Student: The target is a Nuclease A inhibitor family protein from Acidobacteriota, and the sequence shown may be one domain of it. The binder is a nanobody. Both chains are numbered straight through from their first residue, not by an antibody scheme.
Target sequence: MRSDEQIVEDLERATAGLFIMSESDYPFQVIRWEGLNEITPQFLREVTGQNDDAPVTVQSVAGFFGNRMAVQKLTGERDRVELKGYEALLRILNDNLDDLKVYRIGEINIPVFILGRSKTGNWLGLSTRVVET
Starting nanobody: QVQLQESGGGLVQAGGSLRLSCAASGRTSSIFAMAWFRQTPGKEREFVAAILRSGIITLYADSVKGRLTISRGNAKNTVSLQMNVLKPDDTAVYYCAADTRPIGLTYEYWGQGTQVTVSS

Co-folded model of the target and the binder:
């Protein structure tokens, strides 16, 4: 059984030098949130500095990365390194976290959280950002 | 830079109550969240509770829900931890922490700690 610390270390290692690819590329930051019963739109708006009206949308982790991986397959050999990185990251997330979801806050320059619950009940995962016009 | 000062610790009998206070000074306008952690000797520091800048969102460890309450204090840049129905297991050094980054809740500023001892 992996501890929260071990999961965080694995995520840090797997995301080192890895970027989410969109109109602008962004790195990942590892998230560890304690004491939160559920992820709410109000909480997400506050932690991202968004207004009370910012749209909050939710999608599957498989959908979020699957779309990115499909686009990258069309662009060449450099993208194979990134695809291997995403596959490894997905394995760590799926093997260790329950209720995995991707949360997107706002539009155009979009803060993104990829979060699930660990066995201790804490929320672990990643933050990043995508640009989509 | 942010400085944090705890107060209100002490000795209390099981079932009793204490109120801890933490005052922040320095660049307090940058504080995104303030939190309480606790530590017993030989163990890692344990999250207890946090309150975000708005004062609306509070977070609690499962072990303390319903007994401990974090809130804004009366004085500016002060948070309190009301501790009720105290148990010997609540004995620890309680640390105030502050985070100036809105994402991560990583708590880069820490107080010196205040001892809470709950006797049977």
């Amino acid at each position: 059984m992996r501890s929260d610390e071990q999961i965080v270390e694995d995520l840090e290692r797997a995301t080192a030098g890895l970027f989410i690819m969109s109109e602008s590329d962004y790195p990942f930051q590892v998230i560890r949130w304690e004491g939160l019963n559920e992820i709410t739109p109000q909480f997400l708006r506050e932690v991202t500095g968004q207004n009370d009206d910012a749209p909050v949308t939710v999608q599957s982790v498989a959908g979020f990365f699957g779309n990115r991986m499909a686009v990258q397959k069309l662009t060449g050999e450099r993208d194979r390194v990134e695809l291997k990185g995403y596959e490894a990251l997905l394995r760590i997330l799926n093997d260790n976290l329950d209720d995995l979801k991707v949360y997107r806050i706002g539009e155009i320059n979009i803060p993104v959280f990829i979060l699930g619950r660990s066995k201790t009940g804490n929320w672990l995962g990643l933050s990043t950002r995508v640009v989509e016009t | 830079q942010v400085q944090l000062q705890e107060s209100g610790g002490g000795l209390v009998q099981a079932g009793g109550s204490l109120r801890l206070s933490c005052a922040a000074s320095g660049r307090t306008s940058s504080i995104f969240a303030m939190a309480w952690f606790r530590q017993t000797p030989g163990k890692e520091r344990e999250f207890v509770a946090a309150i975000l800048r708005s004062g609306i969102i509070t977070l609690y460890a499962d072990s303390v829900k319903g007994r401990l309450t974090i809130s804004r204090g009366n004085a500016k840049n002060t948070v309190s931890l009301q501790m009720n129905v105290l148990k010997p297991d609540d004995t620890a050094v309680y640390y105030c922490a502050a985070d100036t980054r809105p994402i991560g809740l990583t708590y880069e500023y820490w107080g010196q700690g205040t001892q809470v001892t709950v006797s049977s």
What does the nanobody sit on?

Tutor: A mixed surface. One part is a target helix carrying Q42, F43, E46 and V47. Beside it are the target's W33 and F113, on strands, and the loop E34, G35 and L36. So there is greasy surface, exposed backbone and some negative charge, including E5 nearby. In the starting model, the binder's L52, S54, I57 and L59 (CDR2) cover the helix and loop, with F32 (CDR1) against E46 and V47. Its I103 and L105 (CDR3) rest on F113 and W33. The structures are computed, and each effect we discuss is judged by how a structure prediction model scores the interface; nothing has been measured.

Student: The first design changes the end of CDR3: T106R. What does it do?

Tutor: It is predicted to be neutral, so the starting design remains the current lead. T106 has no steady contact with the target. R106 reaches the target and its side chain hydrogen-bonds to the backbone of V30. The contacts don't show why this extra bond brings no predicted gain.

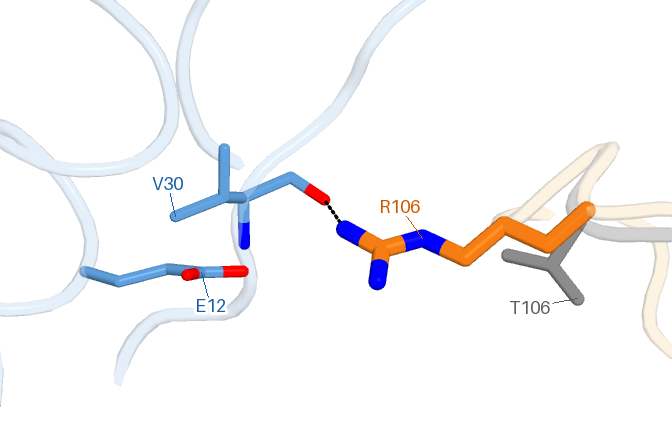
Close-up of T106R, with the old side chain in gray, the new one in orange, and target residues E12 and V30 in blue. Here and below, any dashes link polar atoms that lie close in one sampled model; some don't hold up in repeat predictions, and the text doesn't count them.

Student: Next, two substitutions together: I56L in CDR2 and G104L in CDR3.

Tutor: The pair is predicted to be beneficial, and both substitutions carry forward into the current lead. At 56, either side chain only grazes the target's Q42. At 104, glycine has no side chain and lies lightly against I31, R32 and W33; leucine extends that light contact to Q29 and V30. The added greasy surface may help, but this design alone can't divide the credit.

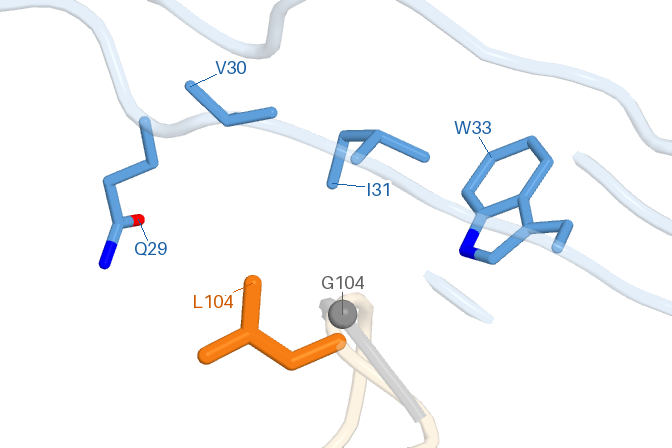
Close-up of G104L, with target residues Q29, V30, I31 and W33.

Student: Now P102F, also in CDR3.

Tutor: Predicted affinity decreases sharply, and the current lead stands. Both P102 and F102 make only slight contact with the target's V47, so the large aromatic ring gains nothing there. Meanwhile the binder's L105 loses its contact with F43. Perhaps the bulky ring disturbs the loop, though the contacts alone don't prove it.

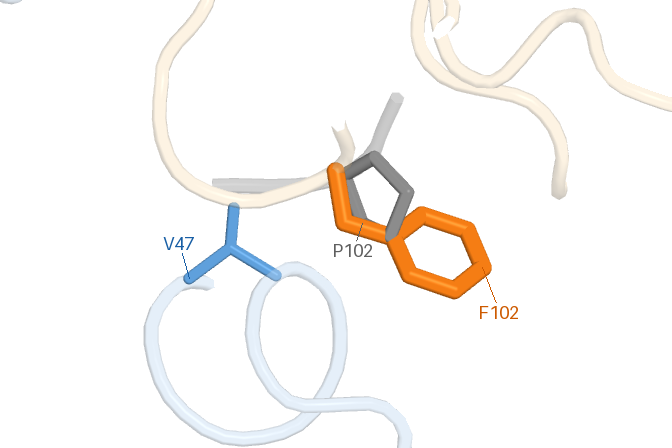
Close-up of P102F, with target residue V47.

Student: Then a CDR2 pair, I57F and L59Y.

Tutor: This design ranks far lower than the current lead, which is kept. Before the change, I57 lies against the target's Q42 and F43, and L59 against G35 and L36. Afterwards neither new side chain is placed reliably, so there are no new contacts to interpret. Both replacements are larger and aromatic, and may be too big for the space, but the pair doesn't say which does the harm.

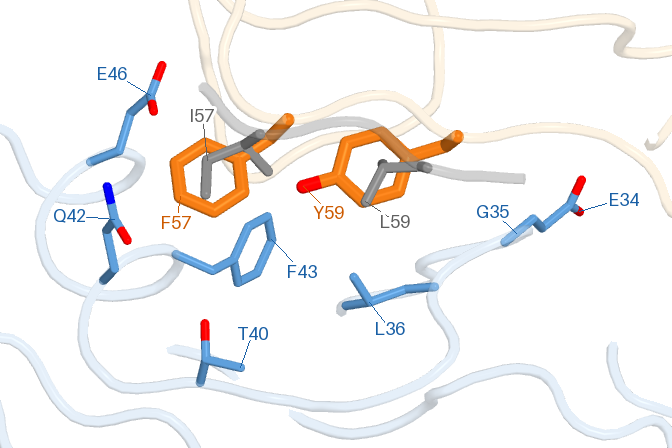
Close-up of L59Y and I57F, with target residues E34, G35, L36, T40, Q42, F43 and E46.

Student: What about L56I, which puts the original residue back at 56?

Tutor: No real change is predicted, and the current lead keeps L56. Leucine and isoleucine are equally greasy, and each just grazes Q42 on the target. This also helps with the earlier pair: if position 56 hardly matters, most of that predicted gain probably came from G104L.

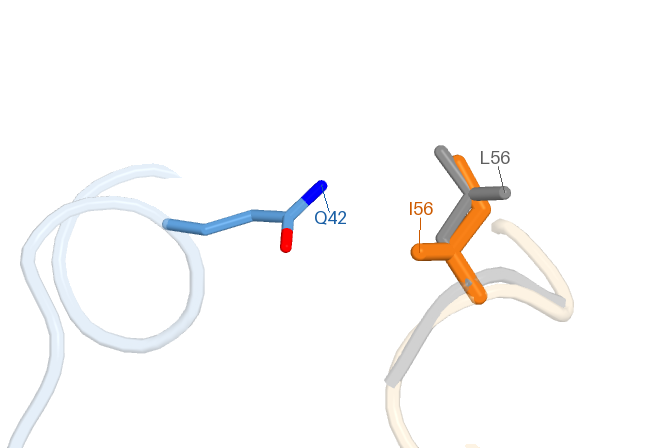
Close-up of L56I, with target residue Q42.

Student: L105Y, in CDR3?

Tutor: It is predicted to be deleterious, so L105 stays. L105 nestles against the target's W33 and F43. Y105 turns to R32 instead, touching it and hydrogen-bonding to it. Neighbors shift as well: P102 now meets V47 and L104 meets W33 and F43, but F47 loses G35 and I103 loses F113. A likely reason is that a polar hydroxyl suits this greasy spot less well than leucine does.

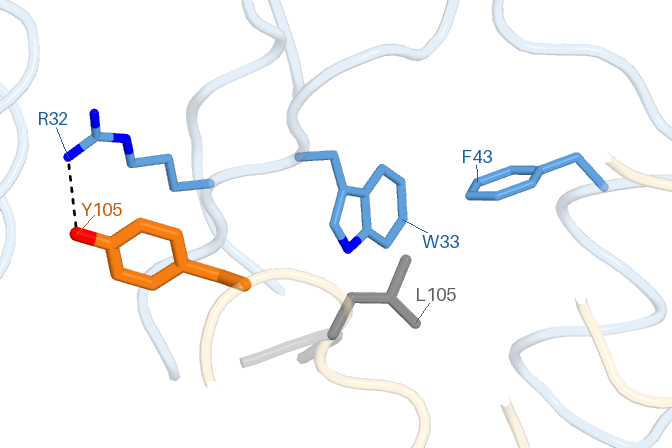
Close-up of L105Y, with target residues R32, W33 and F43.

Student: L59I, a single substitution in CDR2?

Tutor: It is predicted to be strongly harmful, and the current lead is unchanged. I59 keeps L59's contacts with the target's G35 and L36 and even adds F43. What disappears is next door: the backbone-to-backbone hydrogen bond between the binder's Y60 and G35. Isoleucine is as greasy as leucine but branches closer to the backbone, so the difference in shape may be what upsets this stretch.

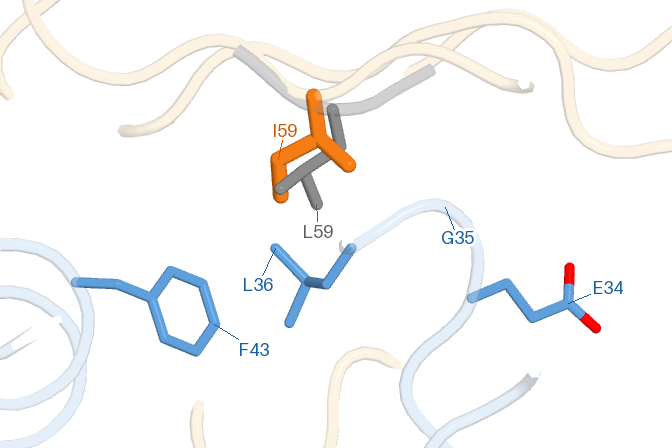
Close-up of L59I, with target residues E34, G35, L36 and F43.

Student: Back to 102 in CDR3, this time with P102R.

Tutor: This one ranks higher, and R102 joins the current lead. P102 offers only a light touch on V47. The arginine side chain hydrogen-bonds to the backbone of the target's E46, which probably accounts for the gain. A long, polar side chain can use exposed backbone in a way proline's cannot.

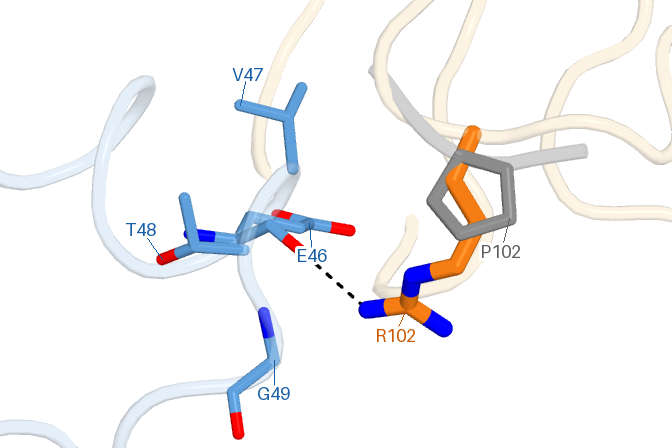
Close-up of P102R, with target residues E46, V47, T48 and G49.

Student: Another pair: S54D in CDR2 with L104M in CDR3.

Tutor: Together they are predicted to diminish binding severely, and neither is kept. S54 hydrogen-bonds to the target's E46 through both its backbone and its side chain. D54 loses both bonds and places a negative charge near a negative residue, so repulsion is a reasonable suspect. M104 still rests on Q29, as L104 does. Even so, the two changes were made together, and the blame can't be fully assigned.

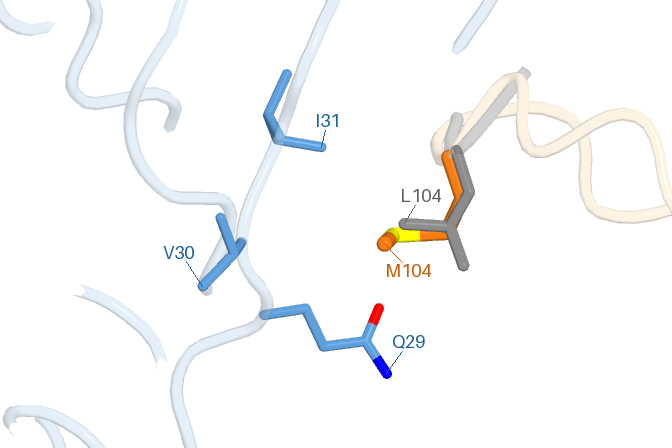
Close-up of L104M, with target residues Q29, V30 and I31.

Student: And S54D with L104Y?

Tutor: Predicted affinity again falls a long way, and the current lead holds. D54 has the same problem beside E46: two hydrogen bonds gone and like charges close together. Y104 keeps Q29 and adds contact with I31 on the target, yet that doesn't rescue the design. S54D is common to both failures, which makes it the stronger suspect, but it hasn't been tried alone.

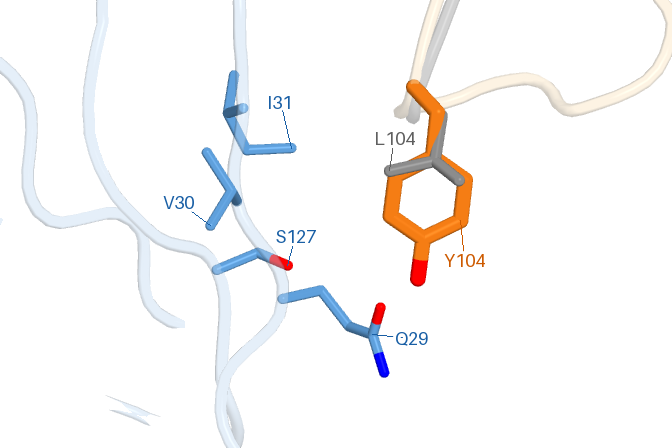
Close-up of L104Y, with target residues Q29, V30, I31 and S127.

Student: S54Y, on its own?

Tutor: It is predicted to be highly deleterious, so S54 remains. Y54 carries no charge, yet both hydrogen bonds to E46 are lost and only a faint contact is left. Tyrosine can hydrogen-bond in principle, but it is far larger than serine and may not fit where serine does. With all three S54 designs, the shared loss is that pair of bonds.

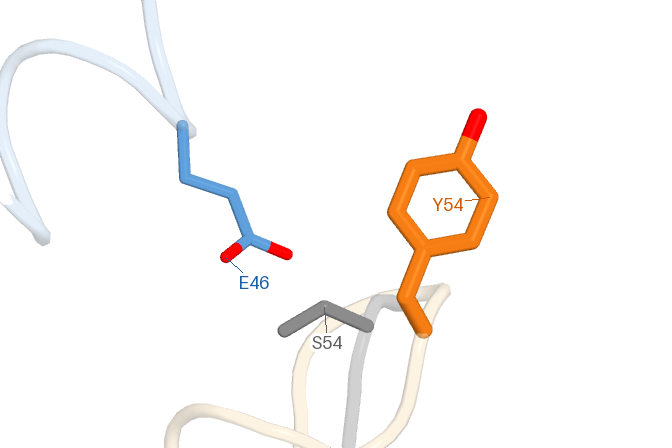
Close-up of S54Y, with target residue E46.

Student: R102I, at the position that now holds arginine?

Tutor: This ranks far lower than the current lead, which keeps R102. I102 cannot make a side-chain hydrogen bond, so the link to the backbone of E46 goes, leaving a slight touch on V47. That loss is the likeliest reason. Greasy side chains have now done badly here twice, as F102 and as I102.

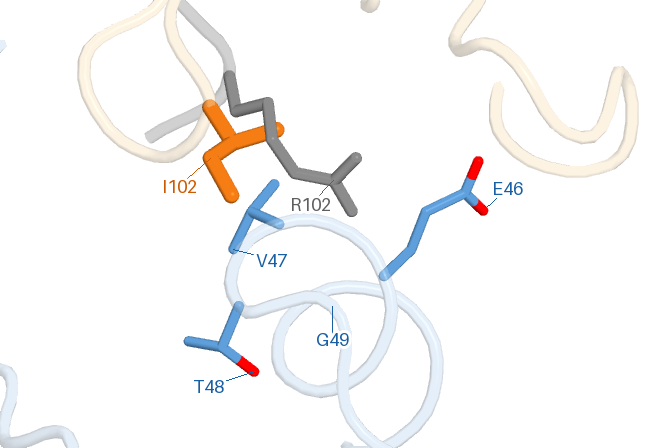
Close-up of R102I, with target residues E46, V47, T48 and G49.

Student: L104Q, in CDR3?

Tutor: It is predicted to be beneficial, and Q104 enters the current lead. L104 rests against the target's Q29. Q104 gives that up, and its side chain hydrogen-bonds to the backbone of V30. A polar side chain that can pair with exposed strand backbone seems to suit this spot better than a purely greasy one.

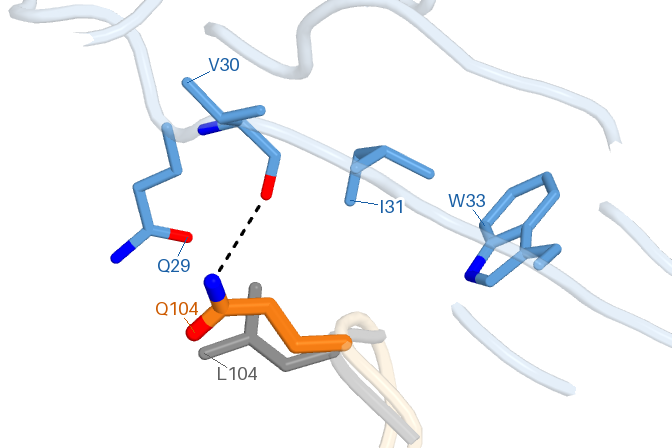
Close-up of L104Q, with target residues Q29, V30, I31 and W33.

Student: Its neighbor next: I103T.

Tutor: Predicted binding weakens greatly, and I103 stays. The main contacts look the same on paper: residue 103 still hydrogen-bonds to the target's W33 through its own backbone and still touches F113. Threonine is smaller and more polar, so it probably covers F113 less well. The binder's E44 also moves away from the target's E5, which should not hurt, since both are negative. The listed contacts don't fully explain so large a drop.

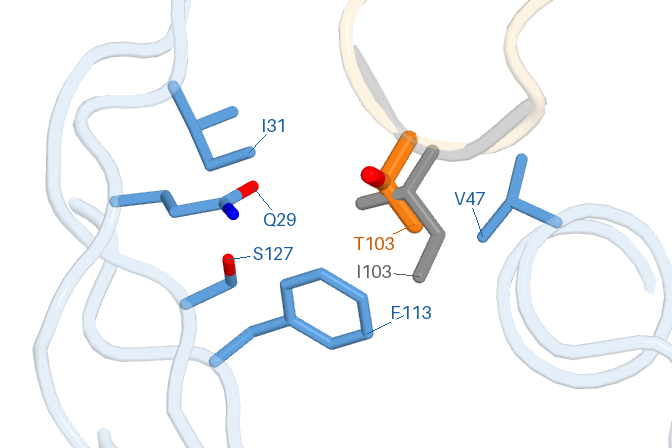
Close-up of I103T, with target residues Q29, I31, V47, F113 and S127.

Student: Last, I57L in CDR2.

Tutor: It is predicted to be very damaging, and the current lead stands. I57 touches the target's Q42, F43 and E46; L57 keeps Q42 and E46 but loses F43. R102 also loses its hydrogen bond to the backbone of E46. The two residues are equally greasy, so shape is the likelier issue.

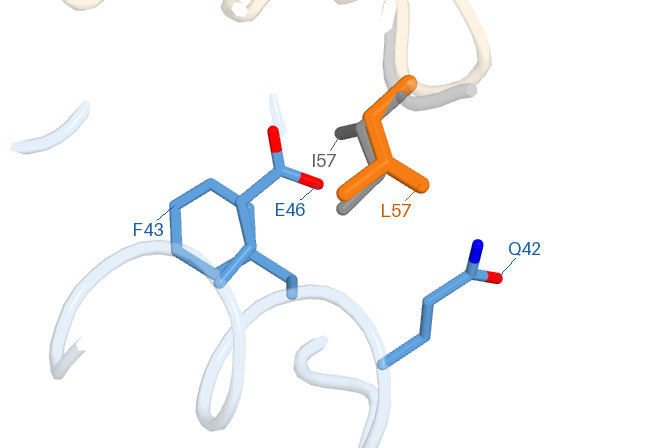
Close-up of I57L, with target residues Q42, F43 and E46.

Student: So where does that leave the best design?

Tutor: It is the starting nanobody with I56L, P102R and G104Q, the last reached by way of leucine. It ranks far higher than the start, and its modelled interface is a confident one, though whether it really binds is unknown.
Final design: QVQLQESGGGLVQAGGSLRLSCAASGRTSSIFAMAWFRQTPGKEREFVAAILRSGLITLYADSVKGRLTISRGNAKNTVSLQMNVLKPDDTAVYYCAADTRRIQLTYEYWGQGTQVTVSS

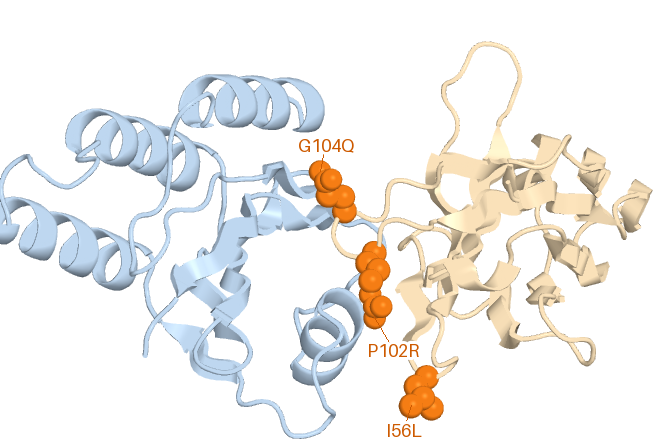
The whole final complex, with the target in pale blue, the binder in pale orange, and the side chains that differ from the start as orange spheres.

Student: What does this target want from a binder, then?

Tutor: The predictions favor matching each part of the surface. Around F43, W33 and F113, they favor greasy side chains of a particular shape: I57, L59, I103 and L105. Isoleucine and leucine are not interchangeable at 57 or 59, and polar replacements at 103 and 105 rank lower. Aromatics at 57 and 59 also fail, though they were tried only as a pair.

Where the target exposes backbone, reaching polar side chains do well: R102 to E46 and Q104 to V30. Such a bond is no guarantee, since R106 also reaches V30 without a predicted gain. Facing E46, the small S54 looks hard to replace. Avoid bulk there, and probably negative charge too, although S54D was only tested alongside changes at 104. Position 56 tolerates either leucine or isoleucine.

F32, F47, L52 and Y60 also contribute contacts in the final model, and K65 hydrogen-bonds to the target's N37, but none of these was varied, so their importance is still open.